The target in this run is a protein from Leptospira that contains a DUF7683 domain, a family whose function is not yet known. The stretch modelled here may be only one domain of the full protein.

Target sequence: MALNEPEWLVRQLECFDKKTEELLYVRSLPKIDLSLLQTEWEQQADEPMIGAFEVTNRQIGFLSKLDPTLKFNFDRYDYFIGAVTNDWEKTVADGGFMGLFPPPIDL

The binder is a 75-residue minibinder made of three helices.

Starting design: QSNAERFQETFEKVSKKIPKKDILYFQNKVILIQYNYQKKKENGEDEKEVLEEAEAVYEEVVEEFEELAEKILSQ

Structure prediction before any mutation:
Amino acid sequence: MALNEPEWLVRQLECFDKKTEELLYVRSLPKIDLSLLQTEWEQQADEPMIGAFEVTNRQIGFLSKLDPTLKFNFDRYDYFIGAVTNDWEKTVADGGFMGLFPPPIDL
Amino acid sequence: QSNAERFQETFEKVSKKIPKKDILYFQNKVILIQYNYQKKKENGEDEKEVLEEAEAVYEEVVEEFEELAEKILSQ
Repeated sequence: MALNEPEWLVRQLECFDKKTEELLYVRSLPKIDLSLLQTEWEQQADEPMIGAFEVTNRQIGFLSKLDPTLKFNFDRYDYFIGAVTNDWEKTVADGGFMGLFPPPIDL
Repeated sequence: QSNAERFQETFEKVSKKIPKKDILYFQNKVILIQYNYQKKKENGEDEKEVLEEAEAVYEEVVEEFEELAEKILSQ
């Protein structure tokens, strides 16, 4: 189950300023089984979790085990788990129809 | 004009103004379309039907993006 997802799919921590709602940084996370993410965020087995999933104090233990260098300040920031591709050309080629070219976000 | 061309032309108009959170939102929408397309193909669903479904969803995403772009440019 751990490797069911496409190789190009990468999960990332997304940090937003609580006041301005501006994206401050993104940080790639190690590969993790989708089922573990679904369990932690109480999602159904058919939910691919592609979209923004809020990180609260409840997820700190889970995320710290995944990456011990993560630091959180919920007084000032909002955090989300998101999904991106590490290879837009392969994502488009494997998908067979997409020509969308949003640039990578430079932070 | 293809959906990909519509999206690219619209993005070029707003690329300097669009908030990064909205870029992430639309990237996620496209990634989800690709993910679902690949999974259905792997499950043996009819490729023509799966492609038509994916293209219809993609058109809806492009329309939503064009609406956001109009709001941004009108400010």

The target's site is largely greasy. One helix offers W88, T91, V92, D94 and G95. Strands add L9, E14, F16 and V84. Around them run loops with P6, W8, L23, P48, I50, F97, L100, a run of prolines from P102 to P104, then I105 and L107. Acidic residues sit among all this, E14 and D94 included.

In the starting design, the binder's helix 2 does most of the work. I31 lies against the target's W8, I50, V84 and W88, and Y35 against P6, P48 and I50. Helix 3 leans on F97 through L51 and A54, and helix 1 adds a little at its start.

All structures and effects here are computed, and only experiments could confirm them. Each trial changes two or three residues at once, so an outcome belongs to the set.

## Trial 1: K20D/Q27G

We begin on helix 2. The modelled interface holds about level, so the starting design stays the reference. K20 rests on the target's L23 and L107; D20 keeps L23 and meets I105 instead. Q27 covers W88, while G27 has no side chain to do so and only grazes F101. V30 also loses W88, and Q34 loses F97. The contacts alone don't explain why these losses cost so little.

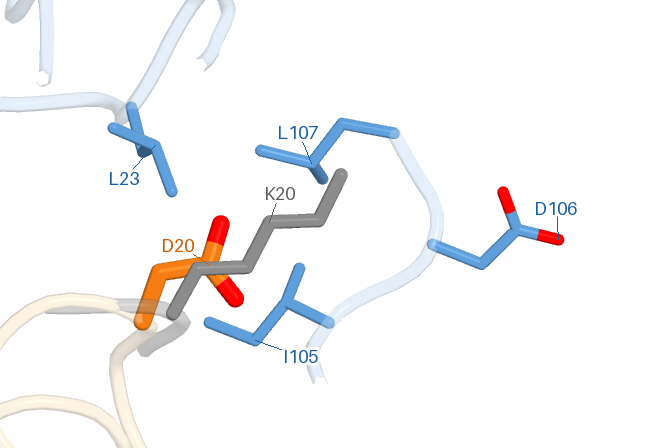
Close-up of K20D, with the old side chain in gray, the new one in orange and the target's L23, I105, D106 and L107 in blue. These views use one predicted model apiece and draw its polar contacts as dashes; a bond that most other predictions lack is treated as absent in the text.

## Trial 2: Q27L/Q34Y/Y37L

Three more changes on helix 2, and this set is predicted to stabilize the complex. It becomes the new reference. L27 now sits against the target's I105 rather than W88. Y34 gives up W8 and G95, keeps T91 and F97, and adds W88, V92 and L100. L37 holds the same two neighbors as the tyrosine did, G95 and F97. L24 loses its contact with E14. A likely reason is that two polar amides give way to a greasy and an aromatic side chain on a largely nonpolar surface.

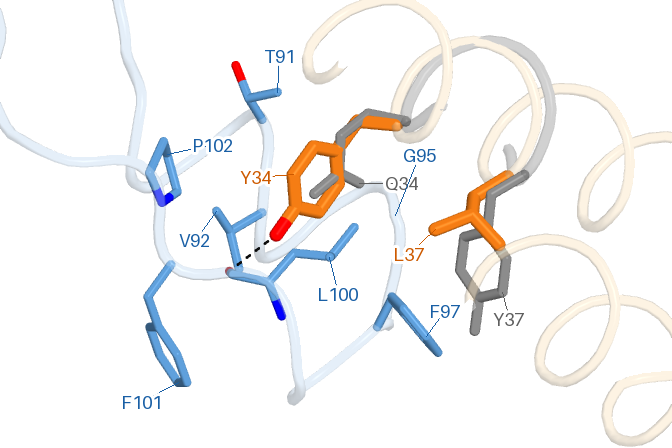
Close-up of Q34Y and Y37L beside the target's T91, V92, G95, F97, L100, F101 and P102.

## Trial 3: N28E/Q38L/A54K

Measured against the new reference, the modelled interface deteriorates, and the reference stays. N28 nestles against the target's I50 and G51, and its side chain hydrogen-bonds to the backbone of G51 and A83. E28 instead brings a negative charge close to E14, and that repulsion probably hurts. L38 keeps P6 and reaches D94, but gives up the hydrogen bond Q38 has with W8. K54 still touches F97, as A54 does. Elsewhere L27 loses I105, while L24 regains E14 and I31 gains T85.

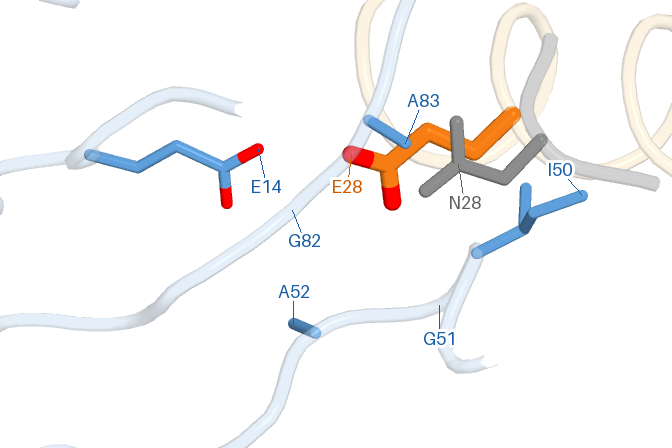
Close-up of N28E near the target's E14, I50, G51, A52, G82 and A83.

## Trial 4: Y35L/Q38R

This pair is predicted to destabilize the complex severely, and the reference is kept. In the reference, Y35 lies across the target's P6, L9, P48 and I50, and Q38 touches P6 while hydrogen-bonding to W8. The model cannot place the changed binder reliably, so its new contacts can't be read. Leucine is still greasy, but it lacks tyrosine's ring and hydroxyl, which may leave that broad patch poorly covered.

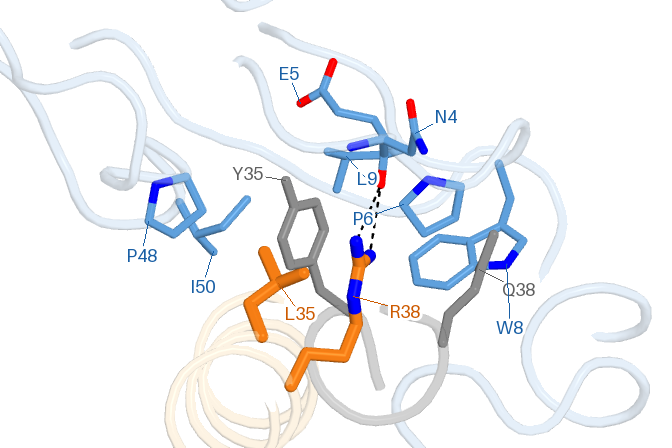
Close-up of Y35L and Q38R near the target's N4, E5, P6, W8, L9, P48 and I50.

## Trial 5: L24V/Q38R

Q38R returns with a different partner. Again the modelled interface deteriorates sharply, and the reference doesn't move. L24 rests on the target's L107, and valine would be a slightly smaller version of the same greasy side chain. Q38 has its contact with P6 and its hydrogen bond to W8. No trustworthy placement comes out for either new residue. The arginine, long and charged, may be the harder one to fit, though this trial cannot separate the two.

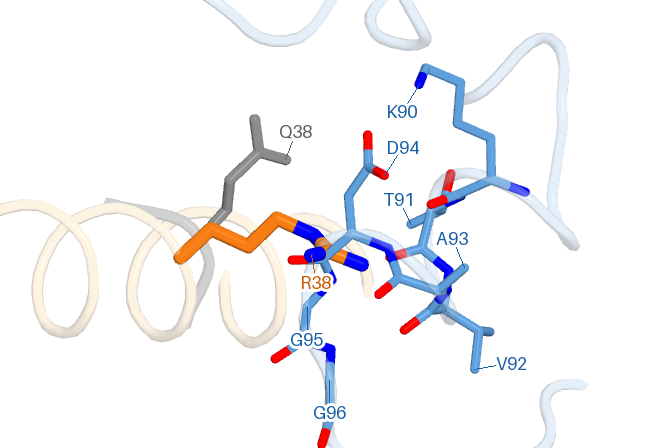
Close-up of Q38R, laid onto the earlier design's pose, with the target's K90, T91, V92, A93, D94, G95 and G96.

## Trial 6: N28Y/Y35N/E55M

Here helix 2 and helix 3 change together. The predicted result is a large loss of stability, and the reference remains. N28 has its place by I50 and G51, with hydrogen bonds to the target's backbone; Y35 covers P6, L9, P48 and I50; E55 lies along F97. The binding pose is too uncertain to show what replaces them. One plausible factor is that N35 is small and polar where a large aromatic had covered greasy residues.

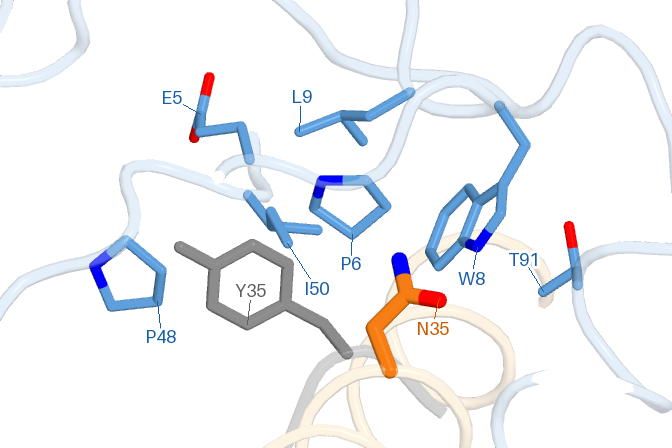
Close-up of Y35N, laid onto the earlier design's pose, with the target's E5, P6, W8, L9, P48, I50 and T91.

## Trial 7: F11Y/Y35L

Helix 1 joins in, and Y35L gets a second hearing. The complex is predicted to be much less stable, so the reference carries on. F11 presses against the target's I105, and tyrosine would add a hydroxyl to that ring. Y35 has the same four neighbors as before, P6, L9, P48 and I50. The model doesn't settle on a pose for this version. As in trial 4, losing the tyrosine's ring is a reasonable suspect, but F11Y may share the blame.

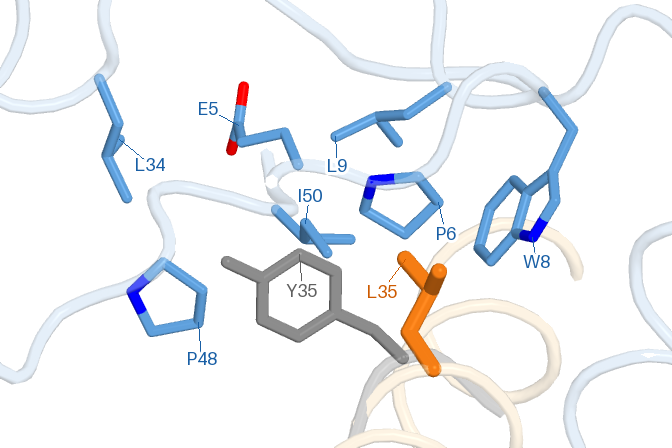
Close-up of Y35L, laid onto the earlier design's pose, with the target's E5, P6, W8, L9, L34, P48 and I50.

## Trial 8: I23F/L32A/L51H

Each of these three positions touches a greasy target residue: I23 meets L107, L32 meets I50, and L51 meets F97. With all three changed, the modelled interface deteriorates badly, and the reference is unchanged. The new side chains have no dependable positions. The set mixes a larger residue, a smaller one and a more polar one, so the likeliest reading is simply a poorer match to nonpolar neighbors.

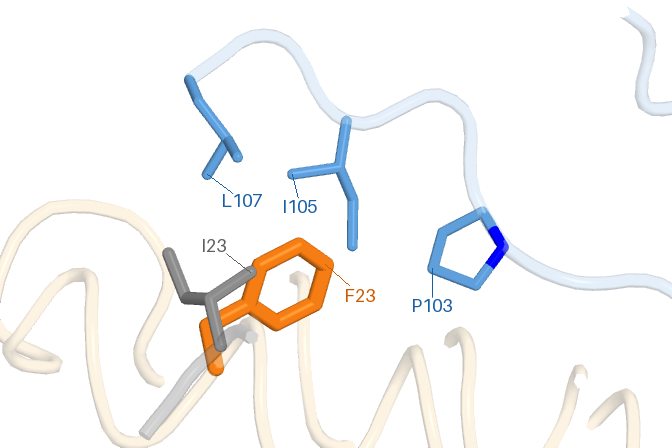
Close-up of I23F, laid onto the earlier design's pose, with the target's P103, I105 and L107.

## Trial 9: K39M/E55R

This time the prediction barely moves: the pair ranks about level with the reference, which stays. K39's side chain hydrogen-bonds to the backbone of the target's N4; M39 trades that for contact with P6. E55 lies against F97, and R55 finds nothing steady. Y34 gains W8, and Y35 gains contact and a hydrogen bond with E5. Against that, A4 loses F101 and N28 loses its hydrogen bond to the backbone of G51. Gains and losses may roughly cancel.

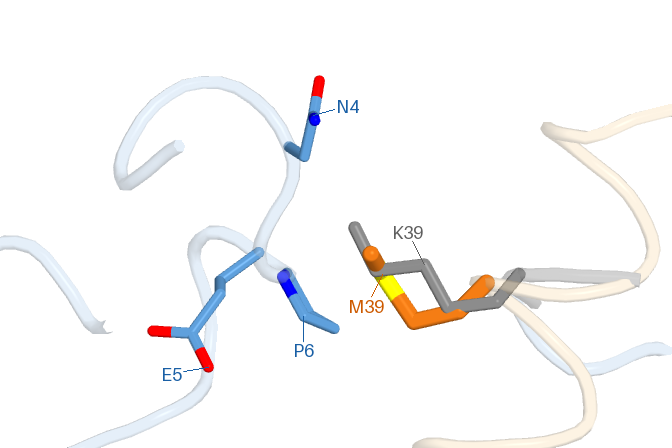
Close-up of K39M near the target's N4, E5 and P6.

## Trial 10: L32G/Y34Q

Position 34 goes back to its starting residue, alongside a glycine at 32. The pair is predicted to destabilize the complex strongly, and the reference holds. G32 has almost nothing to offer I50. Q34 keeps T91, F97 and L100, adds G95, and hydrogen-bonds to the backbone of G96 and F97, yet it loses W88 and V92. L27 also drops I105, and N28 drops I50. The new hydrogen bonds, including one from K41 to the backbone of G95, apparently don't repay the lost greasy contact.

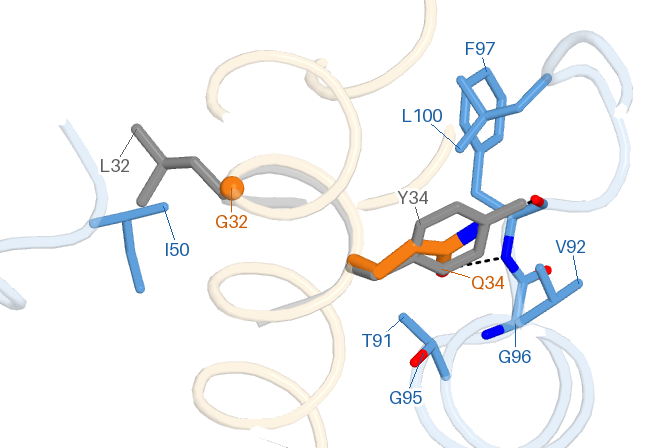
Close-up of Y34Q and L32G near the target's I50, T91, V92, G95, G96, F97 and L100.

## Trial 11: I31V/Y35E/Q38L

We stay on helix 2, and the modelled interface is far weaker than the reference, which is retained. I31 touches four target residues, W8, I50, V84 and W88. Y35 covers P6, L9, P48 and I50, and Q38 bonds to W8. Without a pose to rely on, we can't say where the new side chains go. The charge on E35 is a natural suspect, since it would have to sit among nonpolar residues.

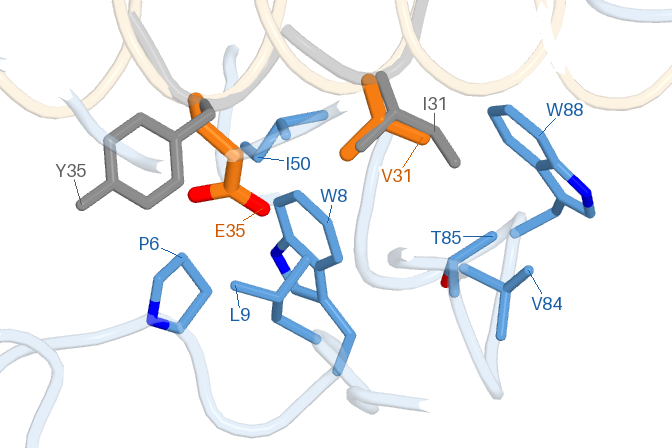
Close-up of Y35E and I31V, laid onto the earlier design's pose, with the target's P6, W8, L9, I50, V84, T85 and W88.

## Trial 12: K21F/N28H/I31F

Two phenylalanines and a histidine come in, and the complex is predicted to lose a great deal of stability. The reference stands. K21 lies on the target's F16, N28 sits by I50 and G51, and I31 fills the space among W8, I50, V84 and W88. The model offers no clear placement for the replacements. More greasy surface doesn't help here; the bulkier rings may simply not fit where smaller side chains do.

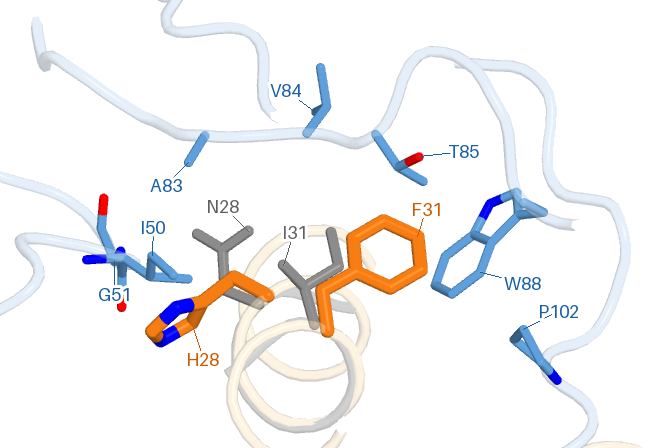
Close-up of I31F and N28H, laid onto the earlier design's pose, with the target's I50, G51, A83, V84, T85, W88 and P102.

## Trial 13: K21D/L37Y/Y58F

L37Y restores a starting residue, K21D reverses a charge, and Y58F removes only a hydroxyl. Together they bring a steep predicted loss, and the reference is kept. K21 lies on the target's F16, L37 on G95 and F97, and Y58 on L100. The new arrangement can't be resolved. K21D may matter most, because in the starting design that lysine forms a salt bridge with the target's E21, which an aspartate would repel.

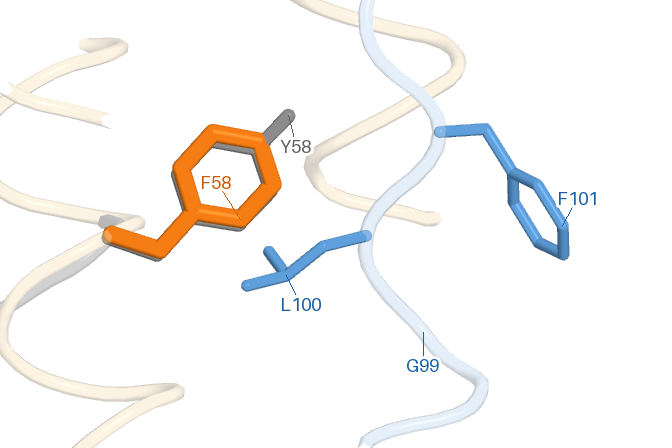
Close-up of Y58F, laid onto the earlier design's pose, with the target's G99, L100 and F101.

## Trial 14: I23V/Y58A

Two side chains get smaller, one on helix 2 and one on helix 3. The modelled interface improves, and this design becomes the new reference. V23 keeps the contact with the target's L107. A58 still meets L100 and now touches F97 as well, while V30 gains L100. A small residue at 58 may let the helices sit more snugly around those two target residues.

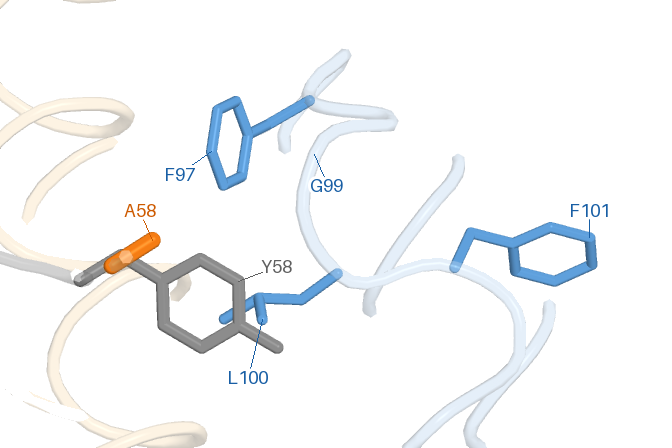
Close-up of Y58A near the target's F97, G99, L100 and F101.

## Trial 15: F11K/V23R

Two greasy positions take on positive charge, and the predicted stability falls steeply; the reference stays. K11 leaves I105 and just brushes P104. R23 still reaches L107, but the whole binder shifts, and L27 loses I105 while N28 loses I50 and G51. Charge placed against nonpolar neighbors is the probable cause.

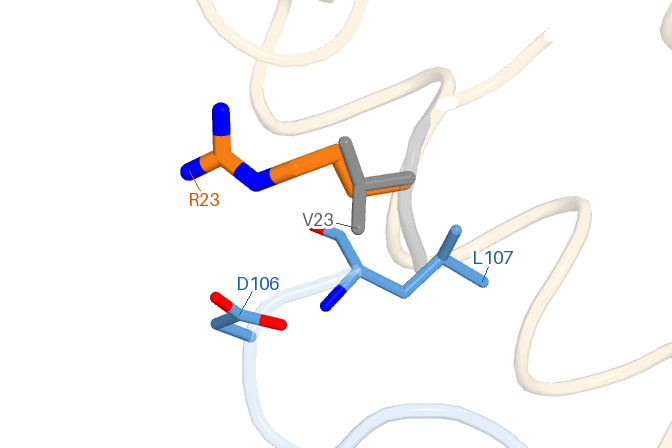
Close-up of V23R, with the old binder laid onto the new pose, near the target's D106 and L107.

## Trial 16: L24N/N28G

This pair, too, is predicted to destabilize the complex by a wide margin, leaving the reference in place. L24 touches the target's E14 and L107, and N28 touches I50 and G51. No reliable pose emerges. Asparagine is more polar than leucine, and glycine has no side chain at all, so both spots probably lose useful contact.

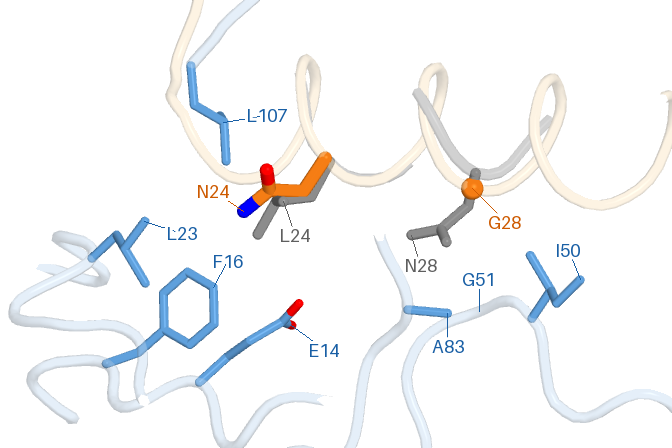
Close-up of L24N and N28G, laid onto the earlier design's pose, with the target's E14, F16, L23, I50, G51, A83 and L107.

## Trial 17: A58V/V62R

Back on helix 3, the modelled interface deteriorates greatly, and the reference isn't replaced. V58 keeps L100 but loses F97. V62 makes only a slight contact with L100, and R62 makes none that lasts. Further off, I33 loses F97, Y35 swaps L9 for W8, and K41 loses its hydrogen bond to the backbone of D94. Valine's extra bulk may push the helices out of their best fit.

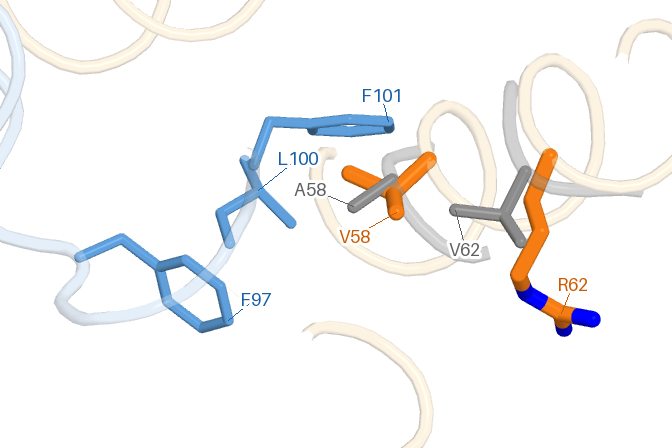
Close-up of A58V and V62R near the target's F97, L100 and F101.

## Trial 18: F7M/K21R/F26L

The modelled interface gets worse, though less drastically, and the reference stays. F7 lies against the target's P104 and I105; M7 loses both and only skims L100. R21 keeps F16, as the lysine does. L26 drops the faint contact F26 has with I105. Losing the aromatic ring at position 7 is the likeliest cost.

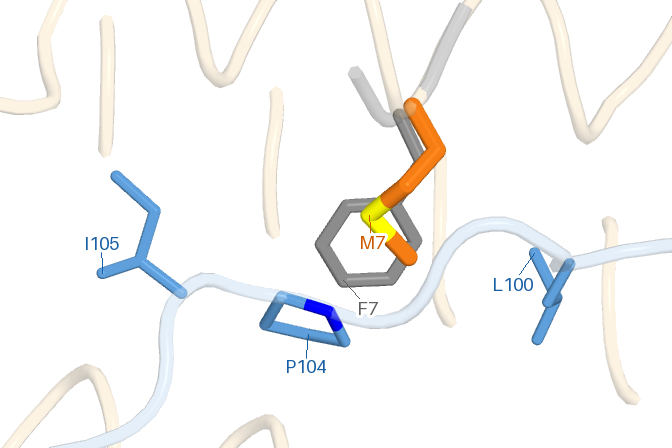
Close-up of F7M near the target's L100, P104 and I105.

## The final design

The best design is the one from trial 14. It carries I23V, Q27L, Q34Y, Y37L and Y58A, and it is predicted to bind far better than the starting design.

Final design: QSNAERFQETFEKVSKKIPKKDVLYFLNKVILIYYNLQKKKENGEDEKEVLEEAEAVAEEVVEEFEELAEKILSQ

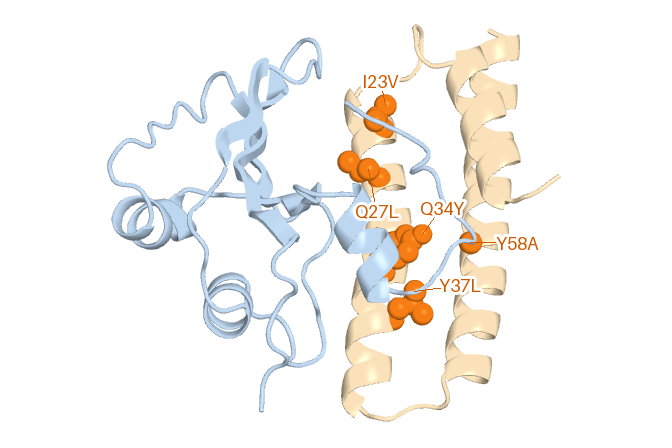
The whole final complex, with the target in pale blue, the binder in pale orange and the side chains that differ from the start as orange spheres.

## What this target asks for

The predictions favor a mostly greasy helix 2 with a few well-placed polar residues. I31 belongs among the target's W8, I50, V84 and W88; the sets with valine or phenylalanine there both fare badly. Y35 covers P6, L9, P48 and I50, and every set that replaces it, with leucine, asparagine or glutamate, falls far behind. Tyrosine at 34 and leucine at 27 and 37 arrive together, so their credit is shared.

Near L107, a modest greasy residue suits position 23, and leucine suits 24. Leucine at 32 serves I50. N28 sits by I50 and G51, and Q38 hydrogen-bonds to W8; no replacement at either appears in a winning set. K21 is best left as a lysine beside F16, and K39 looks more forgiving.

On helix 1, aromatic F7 and F11 meet P104 and I105. On helix 3, L51 faces F97, and a small alanine at 58 fits by F97 and L100.

What to avoid is charge pressed against the greasy patches, negative charge near E14, and extra bulk where the fit is already close. These lessons come from grouped changes, so each is a lead to test one residue at a time.